# Editing a nanobody against a bacterial thioesterase-domain protein

The target is a thioesterase domain-containing protein from Pseudomonadota. The site combines a patch of β-strands with neighboring loops.

Target sequence: MEFSVRIPFVELLGFELHKFESGEAEITFKPSDDHLNSFDVVHGGASMTLLDVVMAHAARSVEVDMGCVTIEMKTSFMRAAKGPLTAKGKLLHRTATMAFTEGSIFDAAGKLCAHATGTFKFVARLPVGAGSVQAFNRISTD

Starting nanobody (VHH): DVQLQESGGGLVQAGGSLRLSCAASGSTFPFDARGWWRQAPGKEREFVARILSPDNTALADSVKGRFTISIDSAENTLALQMNRLKPEDTAVYYCFAYYKREYWGQGTQVTVSS

Here is the predicted structure of the unmutated complex.
Amino acid sequence: MEFSVRIPFVELLGFELHKFESGEAEITFKPSDDHLNSFDVVHGGASMTLLDVVMAHAARSVEVDMGCVTIEMKTSFMRAAKGPLTAKGKLLHRTATMAFTEGSIFDAAGKLCAHATGTFKFVARLPVGAGSVQAFNRISTD
Amino acid sequence: DVQLQESGGGLVQAGGSLRLSCAASGSTFPFDARGWWRQAPGKEREFVARILSPDNTALADSVKGRFTISIDSAENTLALQMNRLKPEDTAVYYCFAYYKREYWGQGTQVTVSS
């Protein structure tokens, strides 16, 4: 499935969306050499980006017409991440303006590699629909 | 308390087929990962197959093309279809699941005679 909005950094990394509904999201990532650290495993920054994006999409899945911005996240790196990765995001709780989430990264063998919690704020005006983003439909943050 | 229980193991001749099943008792957890690992005598436990979602499965190279992992939606049970079995597939097969922590079954013996 396609991301509901265009995210240039996500496109640069090559993330693929597989679930986006009911407070849940699933994203796959096939790392290239450019995404590795000096130990030939996925760089922690790439893992953090994957977790941020999957948690943000879990939050957005219950408010598809809004965007969200990351307030904070905390990541634990538990196993070296190698090969194809799958991230799962889950909305734990929301208020009118805030989303509290978690995300997990699994390797090709199904073992947990990294886990994060994240807090997001819903913001108005996220471009949705037709695959185009018009400048008139975007809102600057206050 | 969640317990995983394997079934379907047994003795089969080389070239035969077996189907393993794994049921979770005590809860209907929305497991994030489910899979199969195996341990042959004198060897380390090794990955066989896993499923993270209906369209996201993976198998170890040694079993690709012969084994299939699935979830029976009617019973919500994990299954491993094993075809063209070889003596090298002889092992104790363990059901694995993850939801906030790892869960493992007690294992079921699969023996492939030549």

None of these binders has been made or assayed, so every structure and outcome is a prediction. Numbering is sequential along each chain and follows no antibody scheme.

The target's strands present the aromatic Phe106 among the polar Glu26, Thr86, Lys88 and Lys90. A loop supplies Ala108, Ala109, Gly110, Lys111 and Leu112, and another supplies Arg79. The starting nanobody meets this surface with its three binding loops, CDR1 to CDR3, while its framework residues Trp37 and Phe47 rest against target Ala109.

Each design is compared with the parent sequence, the best so far, which is initially the starting nanobody.

## Design 1

What happens with tyrosine in place of Asp32 and valine in place of Ala33 in CDR1, plus tyrosine in place of Arg50 in CDR2?

Result: Predicted affinity falls sharply. In the parent, Asp32 forms a salt bridge with target Lys90 and a backbone hydrogen bond to Lys88. Binder Ala33 sits against target Phe106, and Arg50 hydrogen-bonds to the backbone of target Ala108. The variant has no reliable binding geometry. Lost charges or added bulk could be responsible, and the edits are all dropped.

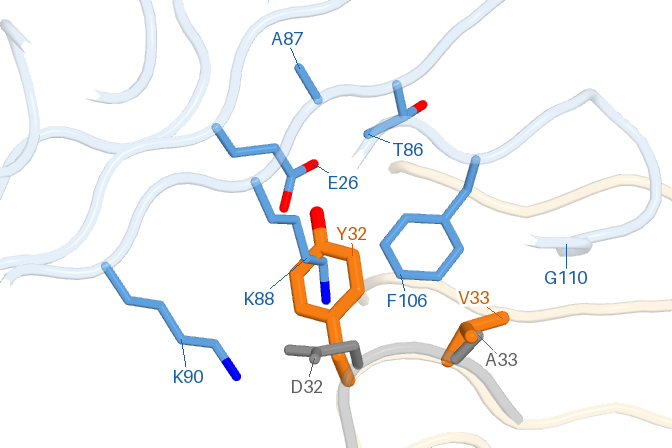
Tyrosine in place of Asp32 and valine in place of Ala33 are overlaid on the parent's pose near target Lys88, Lys90 and Phe106, with old side chains gray, new ones orange and target residues blue. Throughout, dashed lines are the polar contacts of just the one model drawn; the discussion ignores those that don't recur across predictions.

## Design 2

How does the binder fare with glutamate in place of Asp32, asparagine in place of Ser53 and leucine in place of Phe96?

Result: It is a far poorer predicted binder, and the parent stays. Ser53 in CDR2 normally hydrogen-bonds to target Glu26, and Phe96 in CDR3 leans on target Lys111. The variant cannot be placed with confidence. Each edit keeps the residue's broad character, which suggests that length or shape matters at one or more of these positions.

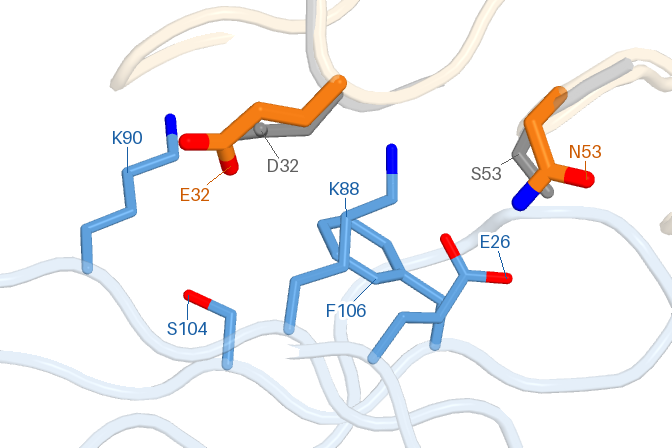
Glutamate in place of Asp32 and asparagine in place of Ser53 are overlaid on the parent's pose near target Glu26, Lys88 and Lys90.

## Design 3

What follows from alanine in place of Pro30 in CDR1, with tyrosine in place of Phe96 and asparagine in place of Tyr98 in CDR3?

Result: Predicted affinity rises, and all three edits enter the parent sequence. Where Phe96 leans on target Lys111, Tyr96 hydrogen-bonds to the backbone of target Gly110. The smaller Asn98 keeps contact with target Phe106 but gives up Leu112. Ala30, like the proline, only grazes target Lys90. The new hydrogen bond is a plausible source of the gain, though this design alone cannot assign credit.

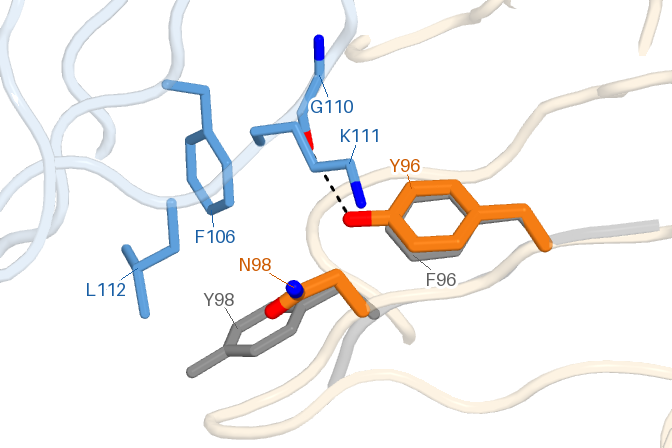
Tyrosine in place of Phe96 and asparagine in place of Tyr98 appear with target Phe106, Gly110, Lys111 and Leu112.

## Design 4

What does lysine in place of the binder's Asn98 do?

Result: The calculation strongly disfavors it, so asparagine stays. Asn98 rests against target Phe106, whereas the lysine variant finds no dependable fit. A long, charged side chain may be hard to accommodate in this nonpolar spot.

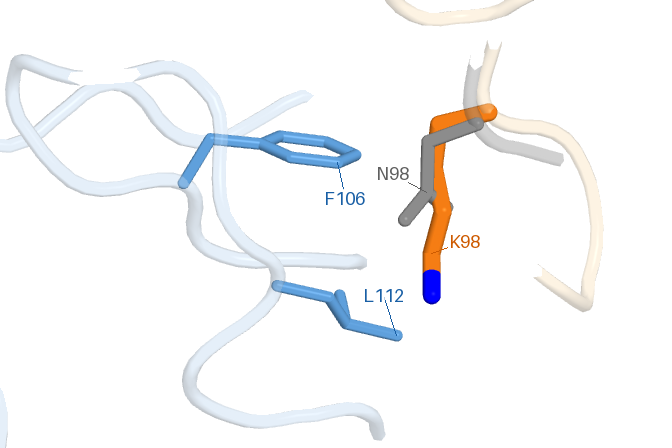
Lysine in place of Asn98 is overlaid on the parent's pose near target Phe106 and Leu112.

## Design 5

What is the effect of tyrosine in place of the binder's Arg50, on its own?

Result: Predicted affinity falls steeply, and the edit is discarded. Besides its hydrogen bond, Arg50 lies along target Ala108, Ala109 and Gly110. With tyrosine, no trustworthy complex emerges. A rigid ring probably cannot follow the loop and reach its backbone as arginine does.

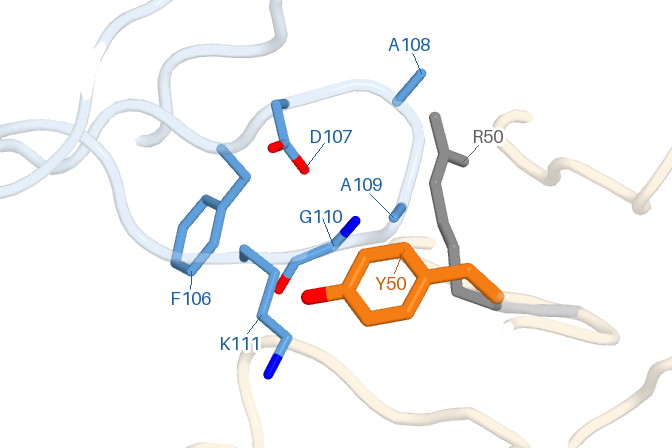
Tyrosine in place of Arg50 is overlaid on the parent's pose near target Ala108, Ala109 and Gly110.

## Design 6

What if the binder carries leucine in place of Arg50, arginine in place of Asn56 and histidine in place of Lys100?

Result: This is a much poorer predicted binder, and the parent is kept. In the parent, Asn56 in CDR2 hydrogen-bonds to target Glu26 and Thr86, and Lys100 in CDR3 forms a salt bridge with target Glu102. The variant's placement is uncertain, and any of the edits could contribute: leucine's side chain cannot hydrogen-bond, arginine is much longer than asparagine, and histidine is mostly uncharged.

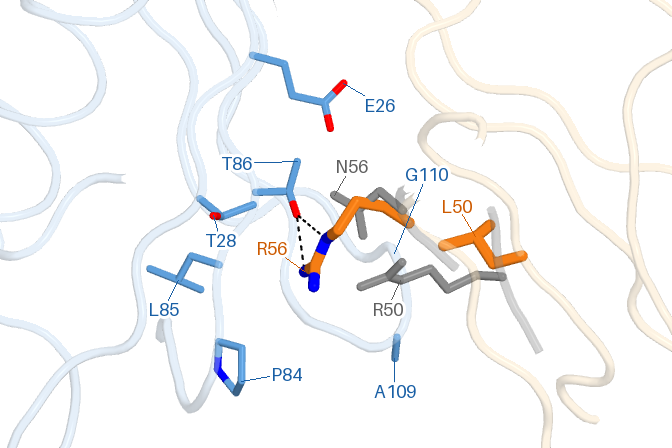
Leucine in place of Arg50 and arginine in place of Asn56 appear with target Glu26, Thr86, Ala109 and Gly110.

## Design 7

How does phenylalanine in place of the binder's Tyr96 compare?

Result: Predicted affinity falls, so tyrosine remains. The hydrogen bond to target Gly110 disappears, and the ring merely brushes Ala109 and Gly110. Binder Glu102 gains a contact with target Lys111, evidently too little to compensate. Because only the hydroxyl is removed, this comparison supports a role for it in the gain of design 3.

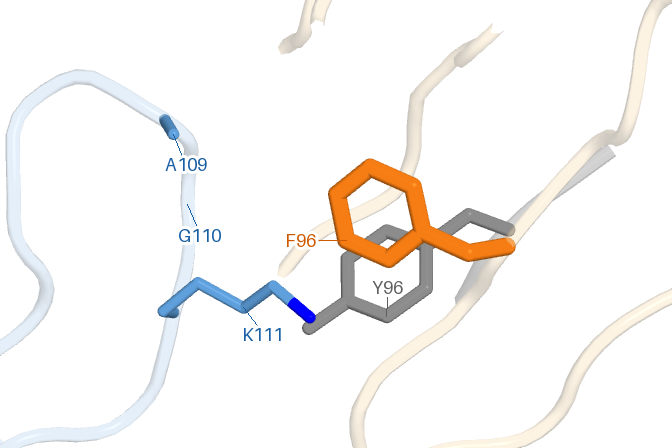
Phenylalanine in place of Tyr96 appears with target Ala109, Gly110 and Lys111.

## Design 8

What comes of lysine in place of Arg50, valine in place of Leu52 and phenylalanine in place of Tyr96 in the binder?

Result: The combination is heavily disfavored by the calculation and is dropped. In the parent, Leu52 in CDR2 nestles against target Thr86 and Phe106 and makes a backbone hydrogen bond to Lys88. The variant has no well-defined binding mode. The shorter valine might fill that space less well, but its effect cannot be separated from those of the other edits.

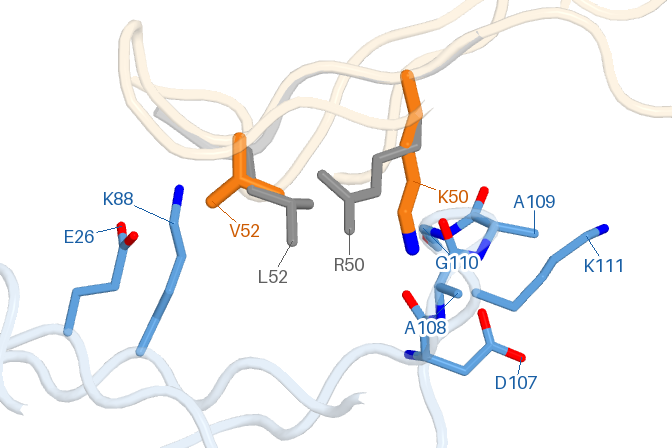
Lysine in place of Arg50 and valine in place of Leu52 are overlaid on the parent's pose near target Lys88, Ala108 and Gly110.

## Design 9

What does glycine in place of Ala58 in CDR2 do?

Result: The design is a better predicted binder and becomes the parent sequence. Ala58 makes only marginal contact with target Ala108, and Gly58 has no persistent target contact, so the contacts do not explain the gain. Glycine's small size or backbone freedom might help neighboring residues settle.

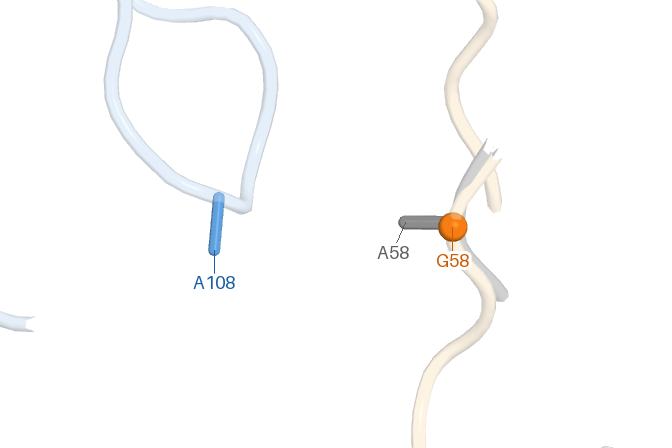
Glycine in place of Ala58 appears with target Ala108.

## Design 10

How does the binder respond to arginine in place of Asn98?

Result: Predicted affinity falls a long way, and Asn98 is retained. The parent's contact with target Phe106 gives way to an unreliable model of the complex. As with lysine, excess length may be the problem, or positive charge near target Arg79 and Lys111.

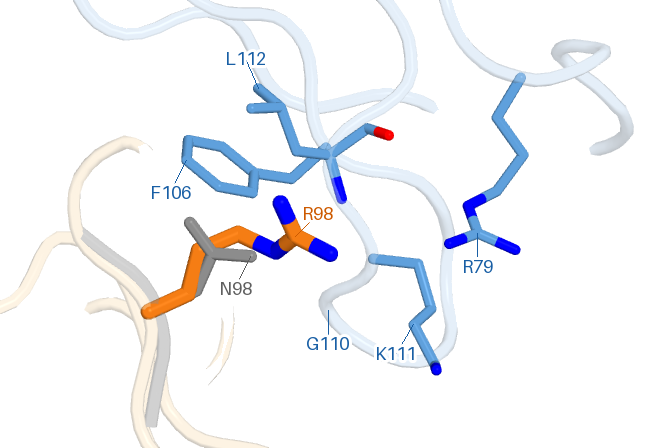
Arginine in place of Asn98 is overlaid on the parent's pose near target Arg79, Phe106 and Lys111.

## Design 11

What happens with tyrosine in place of Asp32, serine in place of Tyr99 and valine in place of Glu102, all in the binder?

Result: The calculation strongly disfavors the set, leaving the parent unchanged. Tyr99 in CDR3 only skims target Lys90 and the target's own Glu102. Binder Glu102, also in CDR3, forms salt bridges with target Arg79 and Lys111. No convincing placement is found for the variant. Removing acidic partners of the target's positive residues is a likely cause, though no edit is isolated.

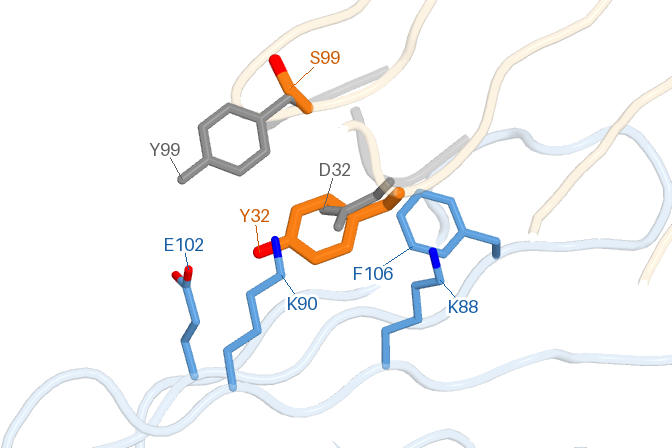
Tyrosine in place of Asp32 and serine in place of Tyr99 are overlaid on the parent's pose near target Lys88, Lys90, Glu102 and Phe106.

## Design 12

What does lysine in place of the binder's Arg50 do by itself?

Result: It gives a far poorer predicted binder, so arginine stays. Although the charge is preserved, the fit along target Ala108 to Gly110 is no longer reliably modelled. This suggests that the loop needs arginine's reach and flat, hydrogen-bonding guanidinium group.

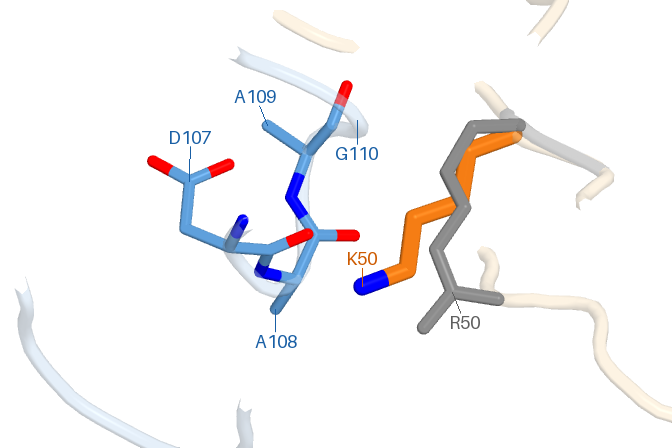
Lysine in place of Arg50 is overlaid on the parent's pose near target Asp107, Ala108, Ala109 and Gly110.

## Design 13

What is the effect of glycine in place of the binder's Tyr96?

Result: Predicted affinity falls sharply, and the parent stands. In this parent, Tyr96 both hydrogen-bonds to target Gly110 and lies against Gly110 and Lys111. Glycine has no side chain for either job and may leave a gap, although the variant's geometry is too uncertain to tell.

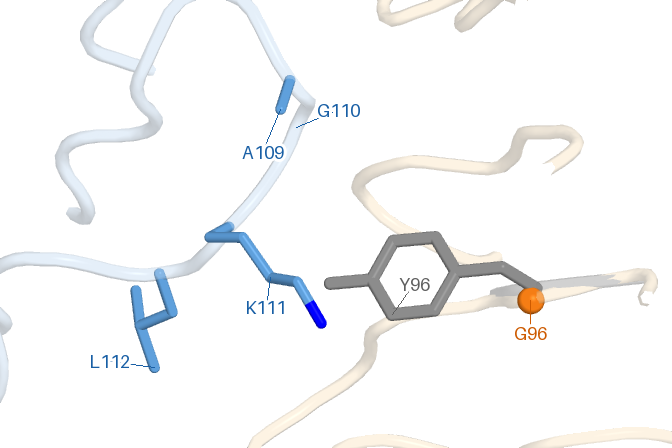
Glycine in place of Tyr96 appears with target Ala109, Gly110, Lys111 and Leu112.

## Design 14

How does tyrosine in place of the binder's Asn98 fare?

Result: It is strongly disfavored by the calculation and is not kept. Asn98 sits against target Phe106, while the variant has no secure placement. Tyr98 does fit in the starting nanobody, so its effect seems to depend on context. One possibility is crowding when position 96 is also tyrosine.

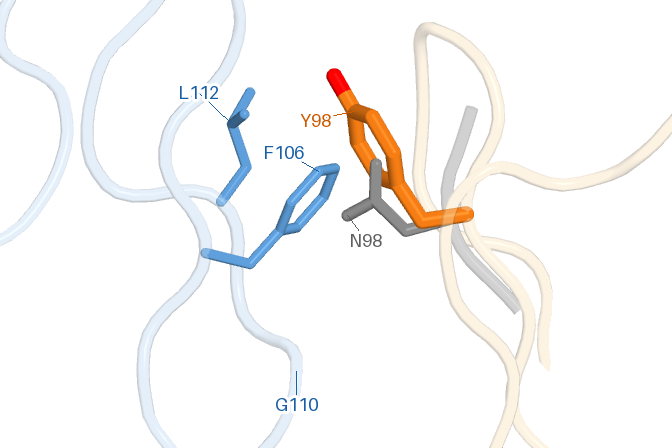
Tyrosine in place of Asn98 appears with target Phe106, Gly110 and Leu112.

## Design 15

What if CDR3 has phenylalanine in place of Tyr96, tyrosine in place of Asn98 and arginine in place of Tyr99?

Result: This is a much poorer predicted binder, and the parent stays. Phe96 touches target Lys111 but lacks the hydrogen bond to Gly110. Tyr98 reaches target Phe106 and Leu112, while Arg99 brings positive charge close to target Lys90. Binder Ala33 also loses contact with target Gly110, and binder Glu102 loses its salt bridge with target Arg79. These losses and the charge repulsion probably outweigh the added Leu112 contact.

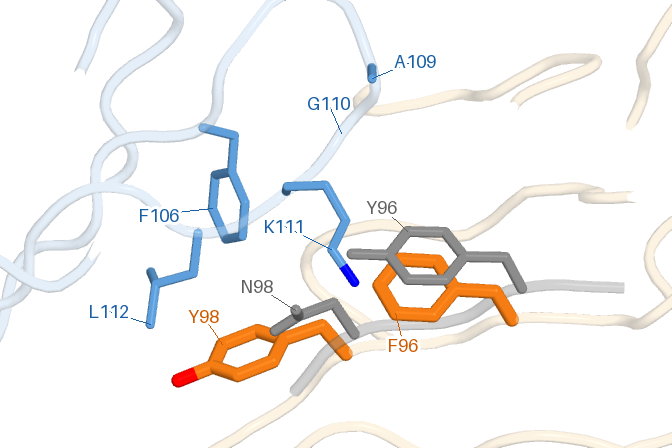
Phenylalanine in place of Tyr96 and tyrosine in place of Asn98 appear with target Phe106, Gly110, Lys111 and Leu112.

## Design 16

What follows from isoleucine in place of the binder's Tyr96?

Result: Predicted affinity falls steeply, and tyrosine is kept. Isoleucine retains no lasting contact with the target. Binder Ala33 also parts from target Gly110, and binder Trp37 from target Ala109. Hydrophobicity alone appears insufficient here, and tyrosine may help seat the target loop against other binder residues.

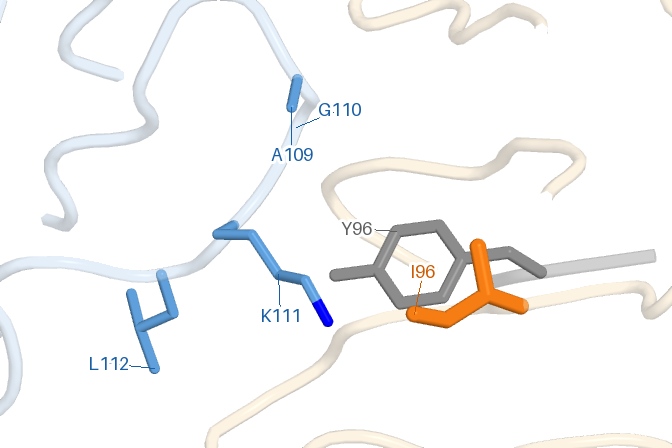
Isoleucine in place of Tyr96 appears with target Ala109, Gly110, Lys111 and Leu112.

## The final sequence

The best is design 9, a far better predicted binder than the start, with a confidently modelled interface. It carries alanine in place of Pro30, glycine in place of Ala58, tyrosine in place of Phe96 and asparagine in place of Tyr98.

Final nanobody: DVQLQESGGGLVQAGGSLRLSCAASGSTFAFDARGWWRQAPGKEREFVARILSPDNTGLADSVKGRFTISIDSAENTLALQMNRLKPEDTAVYYCYANYKREYWGQGTQVTVSS

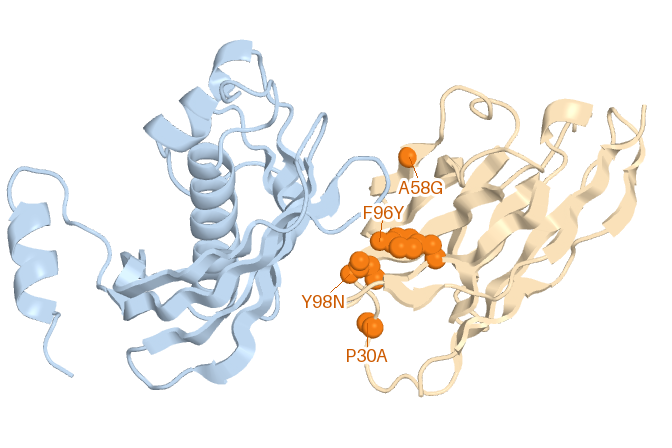
The whole final complex shows the target in pale blue and the binder in pale orange, with side chains that differ from the start as orange spheres.

## What this target wants from a binder

The predictions favor side chains that lie along the target's Ala108 to Lys111 loop and hydrogen-bond to its backbone. Binder Arg50 and Tyr96 do both, and single edits support each. At binder position 98, against target Phe106, compact asparagine is favored over lysine, arginine and, alongside Tyr96, tyrosine. Glycine is favored over alanine at 58, while the contribution of Ala30 is unresolved.

The favored model also pairs charges: binder Asp32 with target Lys90, binder Glu102 with target Arg79 and Lys111, and binder Lys100 with target Glu102. The binder's nonpolar Ala33 and Leu52 cover target Phe106, its aromatic Trp37 and Phe47 cover target Ala109, and its small, polar Ser53 and Asn56 hydrogen-bond to target Glu26. None of these binder residues is edited alone, so their individual importance is less certain.

The calculations argue against replacing Arg50, even with lysine, removing the hydroxyl or ring of Tyr96, and putting a long positive side chain at 98. More tentatively, they favor keeping the binder's acidic contacts and avoiding positive charge beside target Lys90.